# Refining a minibinder against a bacterial GxxExxY protein

The starting design is a 67-residue minibinder that lays two helices and nearby loops against a bacterial GxxExxY protein.

Target sequence: MSTGSLIHSEISKAIIGSAMTVLNTLKPGLSEKAYENALVIELRKRGHQVNQQKRHDVFYDGILIDTLIPDMIVDELVIADPKVKDDFTPTDQAQVIGYLAISGLKLALLLNFKHADLQWKRVVR

Starting binder: DDEPLDRAEVDEYFRLLERFAAFVEREERRGNPEARAYLEILREFDTGTPTKRRLAELREAVRERVR

The two are predicted to dock like this:
């Protein structure tokens, strides 16, 4: 039980590097979905498993009450959440925390493609 | 200052975080009462928005504490 371990650092570097390549290639100005799709393509080219738009149903007493759909899950370990906005918000962080709680995963990456250089943030549950 | 990291700087950032995390783990095993404070420093860097300024701060944090 190591409280000092850096969770999923290799996968994080791989996702961030792929996102930087996507942004450098496409430049700012496209839709969020365009960057999402390009990132999926780039990650798969580099040999990663990517589950795009996988549904996660939420039940209360056996009754379906919600469905959460993370943009992508990389190598079954890390959620990647592309954004195109001026800055990350508390709402962005809360959304991916919800995804982590339902999926049982521990790490999400927020990735902002709005600007010339990639902005990113690790969200750890 | 607050500029985003380039590719090489991202690699350095993760290397330094990994070194710092290993240091925290060692100090926890040794029973160092300061290990909790070191863990909080690690978490601050791990969950913040990385910039050139934060990288410089992380370099210094590692230099001061990690041998």
């Amino acid at each position: 039980m190591s409280t000092g371990s850096l969770i999923h650092s290799e996968i994080s570097k791989a996702i961030i590097g792929s996102a930087m390549t996507v942004l450098n290639t496409l430049k700012p100005g496209l839709s969020e979905k365009a960057y999402e799709n390009a990132l999926v393509i780039e990650l798969r080219k580099r040999g990663h498993q990517v589950n795009q738009q996988k549904r996660h149903d939420v039940f209360y007493d056996g009754i379906l009450i919600d469905t959460l759909i993370p943009d992508m899950i990389v190598d079954e370990l890390v959620i990647a959440d592309p954004k195109v906005k001026d800055d990350f918000t508390p709402t962005d962080q809360a959304q991916v925390i919800g995804y982590l709680a339902i999926s049982g995963l521990k790490l999400a990456l927020l990735l902002n493609f709005k600007h010339a250089d990639l902005q990113w943030k690790r969200v750890v549950r | 200052d607050d500029e985003p990291l380039d590719r090489a700087e991202v690699d350095e950032y993760f290397r330094l975080l990994e070194r710092f995390a290993a240091f925290v783990e060692r100090e926890e095993r040794r029973g160092n009462p300061e290990a909790r404070a070191y863990l909080e420093i690690l978490r601050e860097f791990d969950t913040g928005t990385p910039t050139k300024r934060r990288l410089a701060e992380l370099r210094e944090a590692v230099r001061e504490r990690v041998r």

In the binder's first helix, Phe14 nestles among the target's Ser9, Ser12, Lys13, Ile16, Trp120 and Arg122, flanked by hydrogen bonds from Arg7 and Glu18. In the second, Asp46 forms a salt bridge with target Arg122. Two loop prolines, Pro4 and Pro50, rest against target Asp117 and Trp120, respectively.

All structures and binding effects here come from computation rather than measurement. Each trial alters the current lead, the best design so far. Residues belong to the binder unless marked as the target's.

## Trial 1: Glu18 to Tyr

True or false: swapping Glu18 to Tyr is predicted to improve on the starting design. False, it falls far behind. Glu18, in the first helix, hydrogen-bonds to target Ser9 despite lying near the like-charged target Glu10. With tyrosine, no reliable bound arrangement emerges. A bulky, uncharged ring may be a poor substitute for the carboxylate at this polar spot.

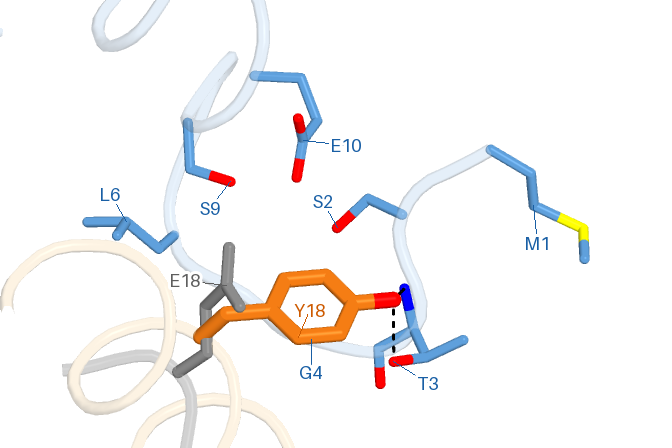
Glu18 to Tyr near target Leu6, Ser9 and Glu10, with the old side chain gray, the new one orange and target residues blue. Here and below, any dashes link polar atoms that lie close in one sampled model; the text goes by what most predictions agree on, which may be fewer bonds.

## Trial 2: Ala21 to Gly

Does Ala21 to Gly make a better predicted binder than the current lead? No, a poorer one. This first-helix alanine grazes target Ser5 and Leu6, and glycine just brushes target Thr3 and Leu6. The contacts explain little, though glycine's flexibility may destabilize the helix.

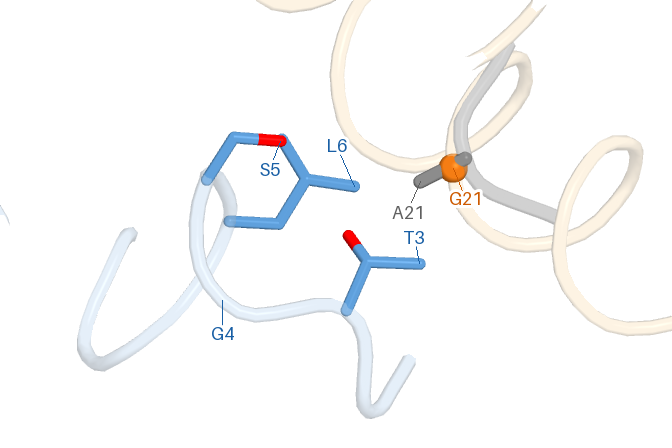
Ala21 to Gly beside target Thr3, Ser5 and Leu6.

## Trial 3: Arg43 to Tyr

Does Arg43 to Tyr weaken or strengthen the modelled association? It does neither, so the swap is dropped. On the second helix, arginine skims target Thr3 and Ser5, while tyrosine skims target Val124. Thr47 gains contact with that valine, and Arg7 loses its hydrogen bond to target Thr21. Position 43 seems peripheral enough to accept either side chain.

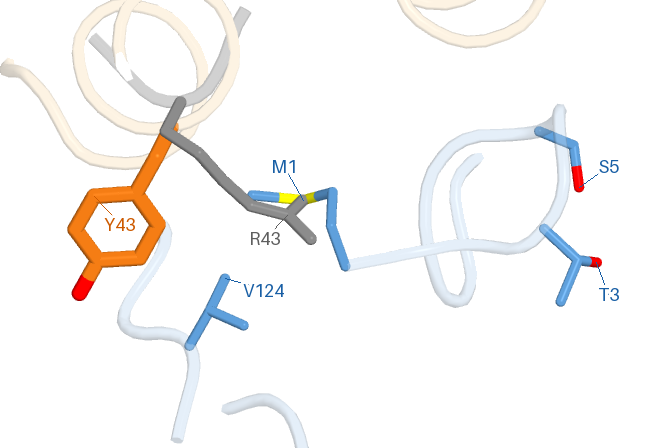
Arg43 to Tyr with target Thr3, Ser5 and Val124.

## Trial 4: Leu5 to Pro and Glu18 to Ala

Is pairing Leu5 to Pro with Glu18 to Ala harmful or helpful? Harmful, the prediction suggests. In the opening loop, both leucine and proline make only glancing contact with the target. Ala18 cannot hydrogen-bond to target Ser9 and merely grazes target Leu6. That missing bond is a plausible cost, but the two swaps cannot be judged separately.

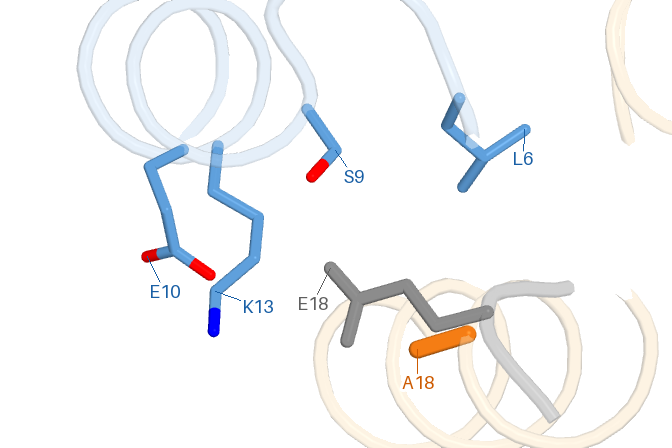
Glu18 to Ala near target Leu6, Ser9, Glu10 and Lys13.

## Trial 5: Pro4 to Arg

Is the Pro4 to Arg variant expected to bind worse? Yes, worse. Proline in the opening loop leans against target Asp117. Arginine could in principle pair with that acid, yet the variant finds no dependable placement on the target. A nearby opposite charge does not guarantee a salt bridge.

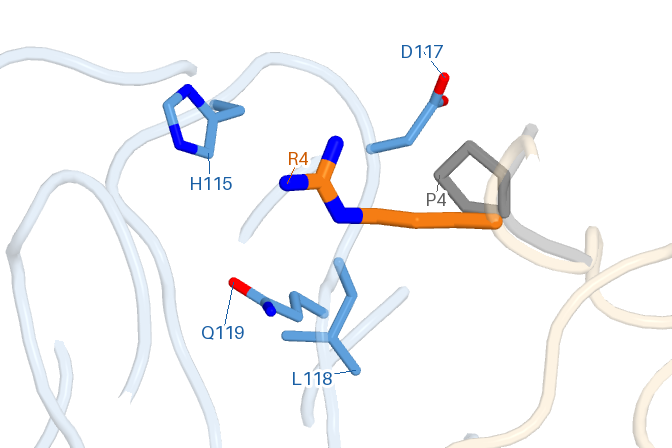
Pro4 to Arg with target His115, Asp117, Leu118 and Gln119.

## Trial 6: Thr49 to Val

True or false: Thr49 to Val outperforms the current lead in predicted binding. True, and the swap is kept. In the loop after the second helix, threonine only brushes the target's strand from Gln119 to Lys121. Valine settles against target Gln119 and Lys121, while Thr47 reaches target Val124. Exchanging a hydroxyl for a methyl preserves the branched shape and probably suits the nonpolar stems of those long target side chains.

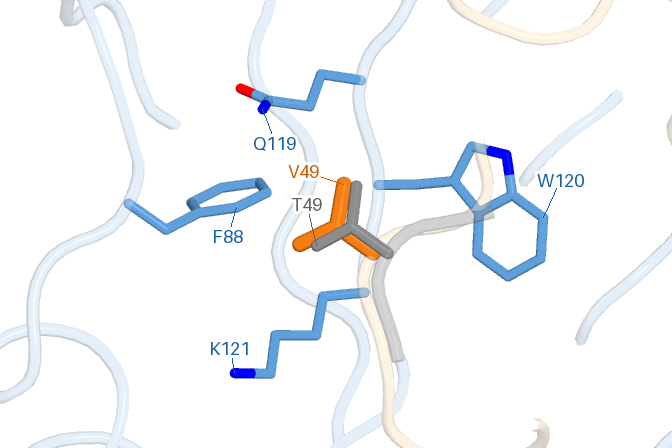
Thr49 to Val beside target Phe88, Gln119, Trp120 and Lys121.

## Trial 7: Leu17 to Phe

Does Leu17 to Phe give a better binder in the model? No, a much poorer one. Both side chains reach from the first helix to target Leu6, but with phenylalanine, neighboring Glu18 loses its hydrogen bond to target Ser9. The larger, stiffer ring may disturb the local fit even though it is also hydrophobic.

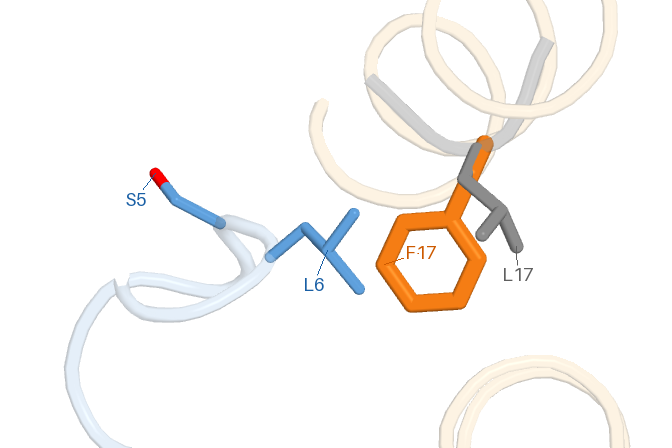
Leu17 to Phe next to target Ser5 and Leu6.

## Trial 8: Asp6 to Asn

Does Asp6 to Asn weaken or strengthen the predicted association? It strengthens it, and Asn6 joins Val49 in the current lead. This loop position stays marginal, grazing target Met20 before and target Asp117 after. Elsewhere, Thr47 gains a backbone hydrogen bond to target Lys121, Val49 meets target Phe88, and Ala21 meets target Leu6, although Val10 and Phe14 each lose a contact. Removing a negative charge near target Asp117 may help, but the benefit could be indirect.

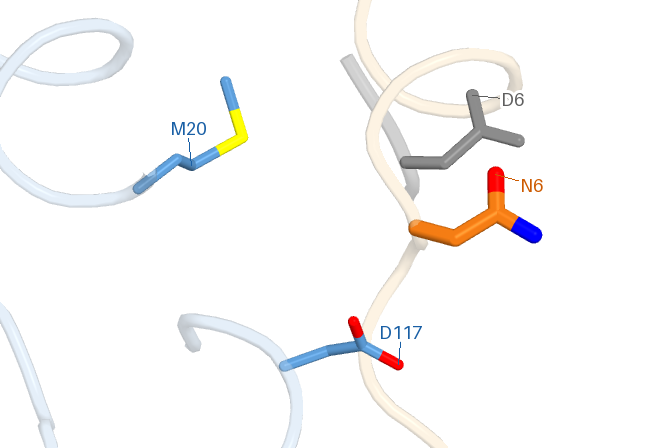
Asp6 to Asn with target Met20 and Asp117.

## Trial 9: Leu5 to Phe

Is Leu5 to Phe harmful or helpful? Very harmful, by the computation. From the opening loop, leucine lightly touches target Asp117, Leu118 and Trp120, whereas phenylalanine presses against the tryptophan. Val10 and Tyr13 gain contacts too, but Arg7 loses its hydrogen bond to target Thr21, and Glu18 loses a salt bridge it has in the current lead with target Lys13. The added bulk may disturb how the first helix sits.

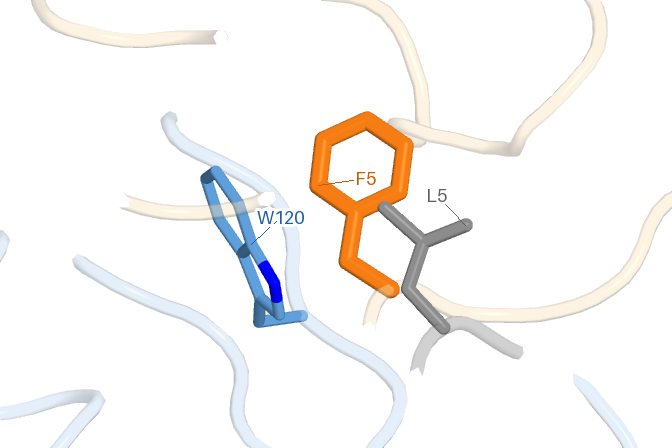
Leu5 to Phe beside target Trp120.

## Trial 10: Phe14 to Tyr and Pro50 to Arg

Is a variant with both Phe14 to Tyr and Pro50 to Arg expected to bind worse? Yes, far worse. In the current lead, Phe14 lies against target Lys13, Ile16 and Trp120, and Pro50 touches the same tryptophan. After the swaps, no convincing complex forms. A hydroxyl in a snug site or a charge replacing the loop's proline could each be responsible.

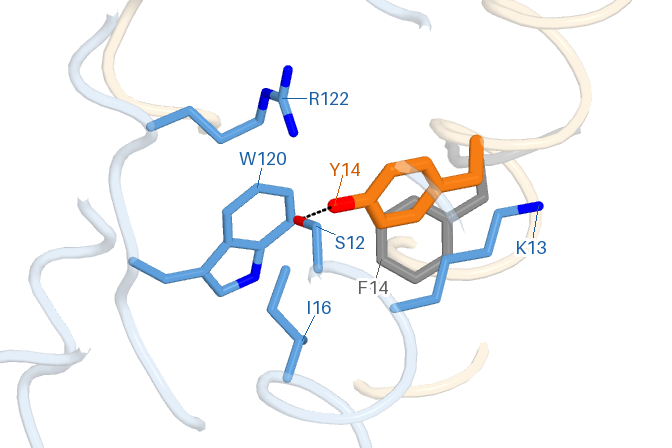
Phe14 to Tyr among target Ser12, Lys13, Ile16, Trp120 and Arg122.

## Trial 11: Asp46 to Asn

True or false: Asp46 to Asn beats the current lead in modelled binding. False, it underperforms. The second-helix aspartate touches target Leu6 and forms a salt bridge with target Arg122. Asparagine hydrogen-bonds to that arginine and to the backbone of target Leu6, but the binder shifts, and Val10 leaves target Met20 and Trp120. Neutral hydrogen bonds apparently cannot replace the charge pair.

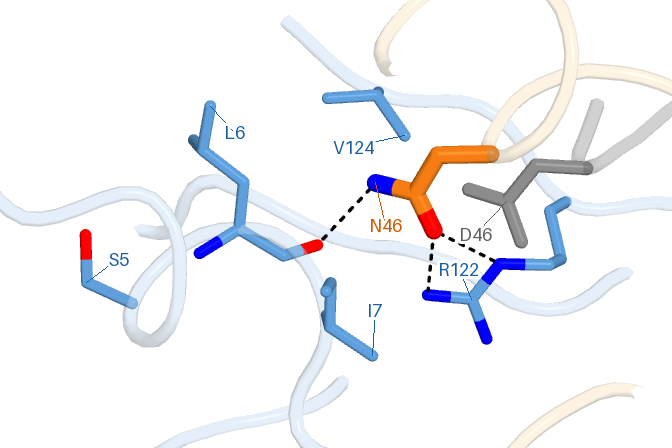
Asp46 to Asn near target Leu6, Ile7 and Arg122.

## Trial 12: Glu25 to Arg

Does Glu25 to Arg yield a better predicted binder? No, a poorer one. Glu25, farther along the first helix, has no consistent partner on the target. Arginine reaches target Gly4 and hydrogen-bonds to its backbone. Meanwhile, Glu18's salt bridge to target Lys13 and Thr47's backbone bond to target Lys121 disappear. The new contact at the rim may come at the expense of more useful ones.

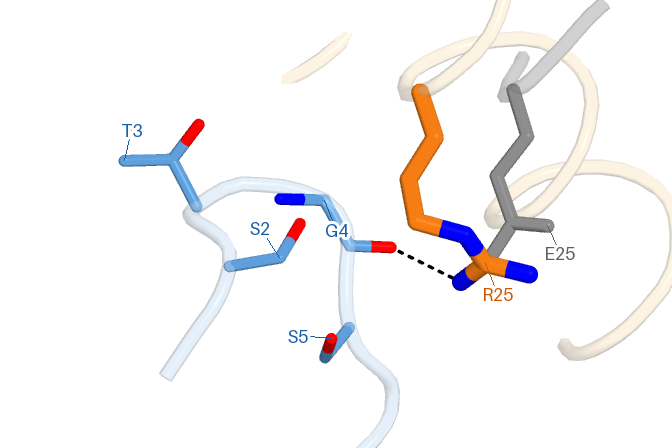
Glu25 to Arg with target Thr3, Gly4 and Ser5.

## Trial 13: Pro4 to Phe and Gly48 to Ala

Do Pro4 to Phe and Gly48 to Ala together weaken or strengthen the computed association? They strengthen it, and both enter the current lead. Proline contacts target Asp117 and Gln119, and the broader phenylalanine adds target His115 and Leu118. Loop residue 48 grazes target Trp120 and Lys121 either way. Phe14 also gains target Ser12 and Arg122 as neighbors. Wider coverage at position 4 is a plausible explanation, but neither swap is tested alone.

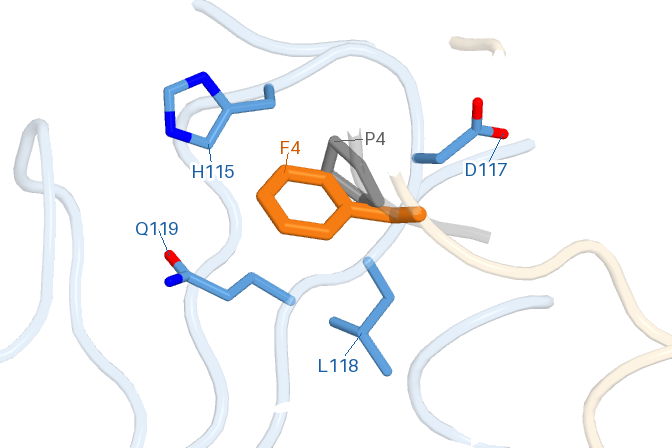
Pro4 to Phe with target His115, Asp117, Leu118 and Gln119.

## Trial 14: Arg7 to Tyr and Pro50 to Ile

Is combining Arg7 to Tyr with Pro50 to Ile harmful or helpful? It is predicted to be very harmful. Arg7 hydrogen-bonds to target Thr21 and the backbone of target Gly17. Tyrosine rests against target Gly17 and Met20 but makes neither bond. Isoleucine keeps proline's contact with target Trp120, yet may change the loop's shape. The links from Glu18 to target Lys13 and Thr47 to target Lys121 also go, and either swap could be the cause.

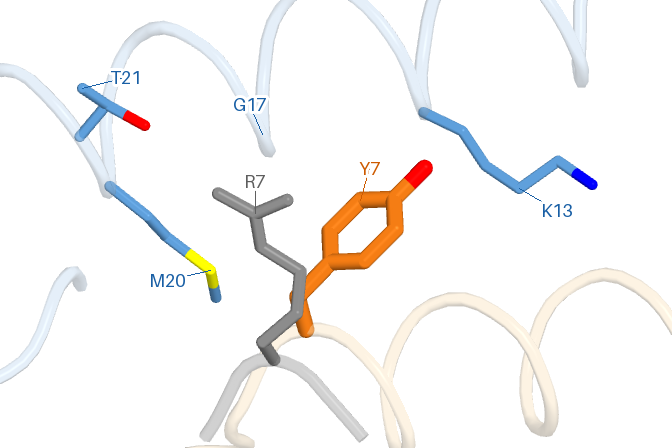
Arg7 to Tyr near target Gly17, Met20 and Thr21.

## Trial 15: Glu18 to Arg and Pro50 to Glu

Will Glu18 to Arg together with Pro50 to Glu bind worse in the model? Yes, far worse. Glu18's bonds to target Ser9 and Lys13 and Pro50's contact with target Trp120 give way to an uncertain docking position. Arginine might complement target Glu10, but it would also face the positive target Lys13. The new charge at position 50 may contribute too.

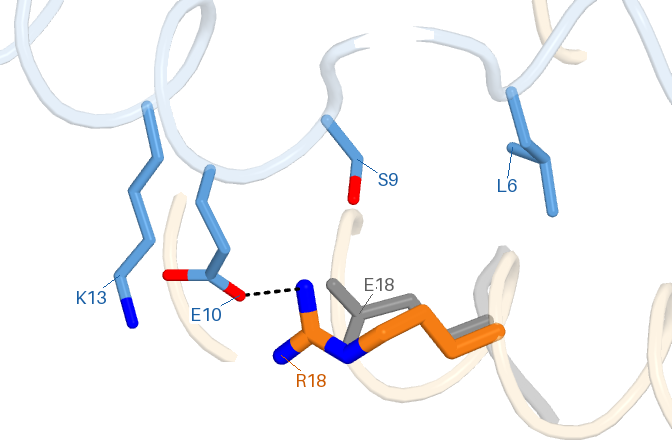
Glu18 to Arg among target Leu6, Ser9, Glu10 and Lys13.

## Trial 16: Phe4 to Leu

True or false: Phe4 to Leu is expected to outperform the current lead. False, the two roughly tie, and Phe4 stays. Leucine still covers target His115, Asp117 and Gln119, missing only target Leu118. Phe14's contact with target Arg122 and Glu18's hydrogen bond to target Ser9 lapse without evident cost. A sizeable nonpolar side chain seems sufficient here, aromatic or not.

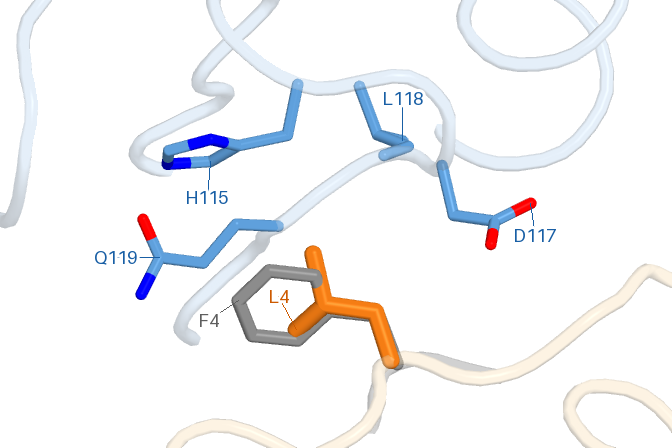
Phe4 to Leu with target His115, Asp117, Leu118 and Gln119.

## What this target wants

The best design comes from trial 13 and carries Pro4 to Phe, Asp6 to Asn, Gly48 to Ala and Thr49 to Val. It is predicted to bind far better than the starting design, with a confidently modelled interface.

Final binder: DDEFLNRAEVDEYFRLLERFAAFVEREERRGNPEARAYLEILREFDTAVPTKRRLAELREAVRERVR

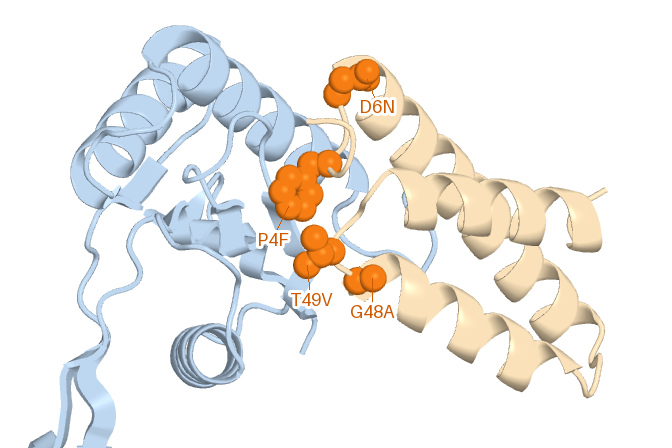
The final complex, with the target pale blue, the binder pale orange and side chains that differ from the start as orange spheres.

The predictions favor nonpolar side chains of the right size: Phe or Leu at position 4 over the target's loop around Asp117, Leu17 against target Leu6, and Val49 against target Phe88, Gln119 and Lys121. Phe14 sits centrally by target Ile16 and Trp120, and Pro50 also meets that tryptophan. Both look worth keeping, though they are only ever replaced in paired swaps.

Around these, the predictions favor Asp46 paired with target Arg122, Glu18 with target Ser9 and Lys13, and neutral Asn over Asp at position 6. Arg7, likewise never changed alone, bonds to target Gly17 and Thr21, while Thr47 makes a backbone bond to target Lys121.

The results argue against phenylalanine at 5 or 17, arginine at 4 or 25, glycine at 21, and losing the acids at 18 or 46. A new contact seems most useful when the rest of the interface stays well seated.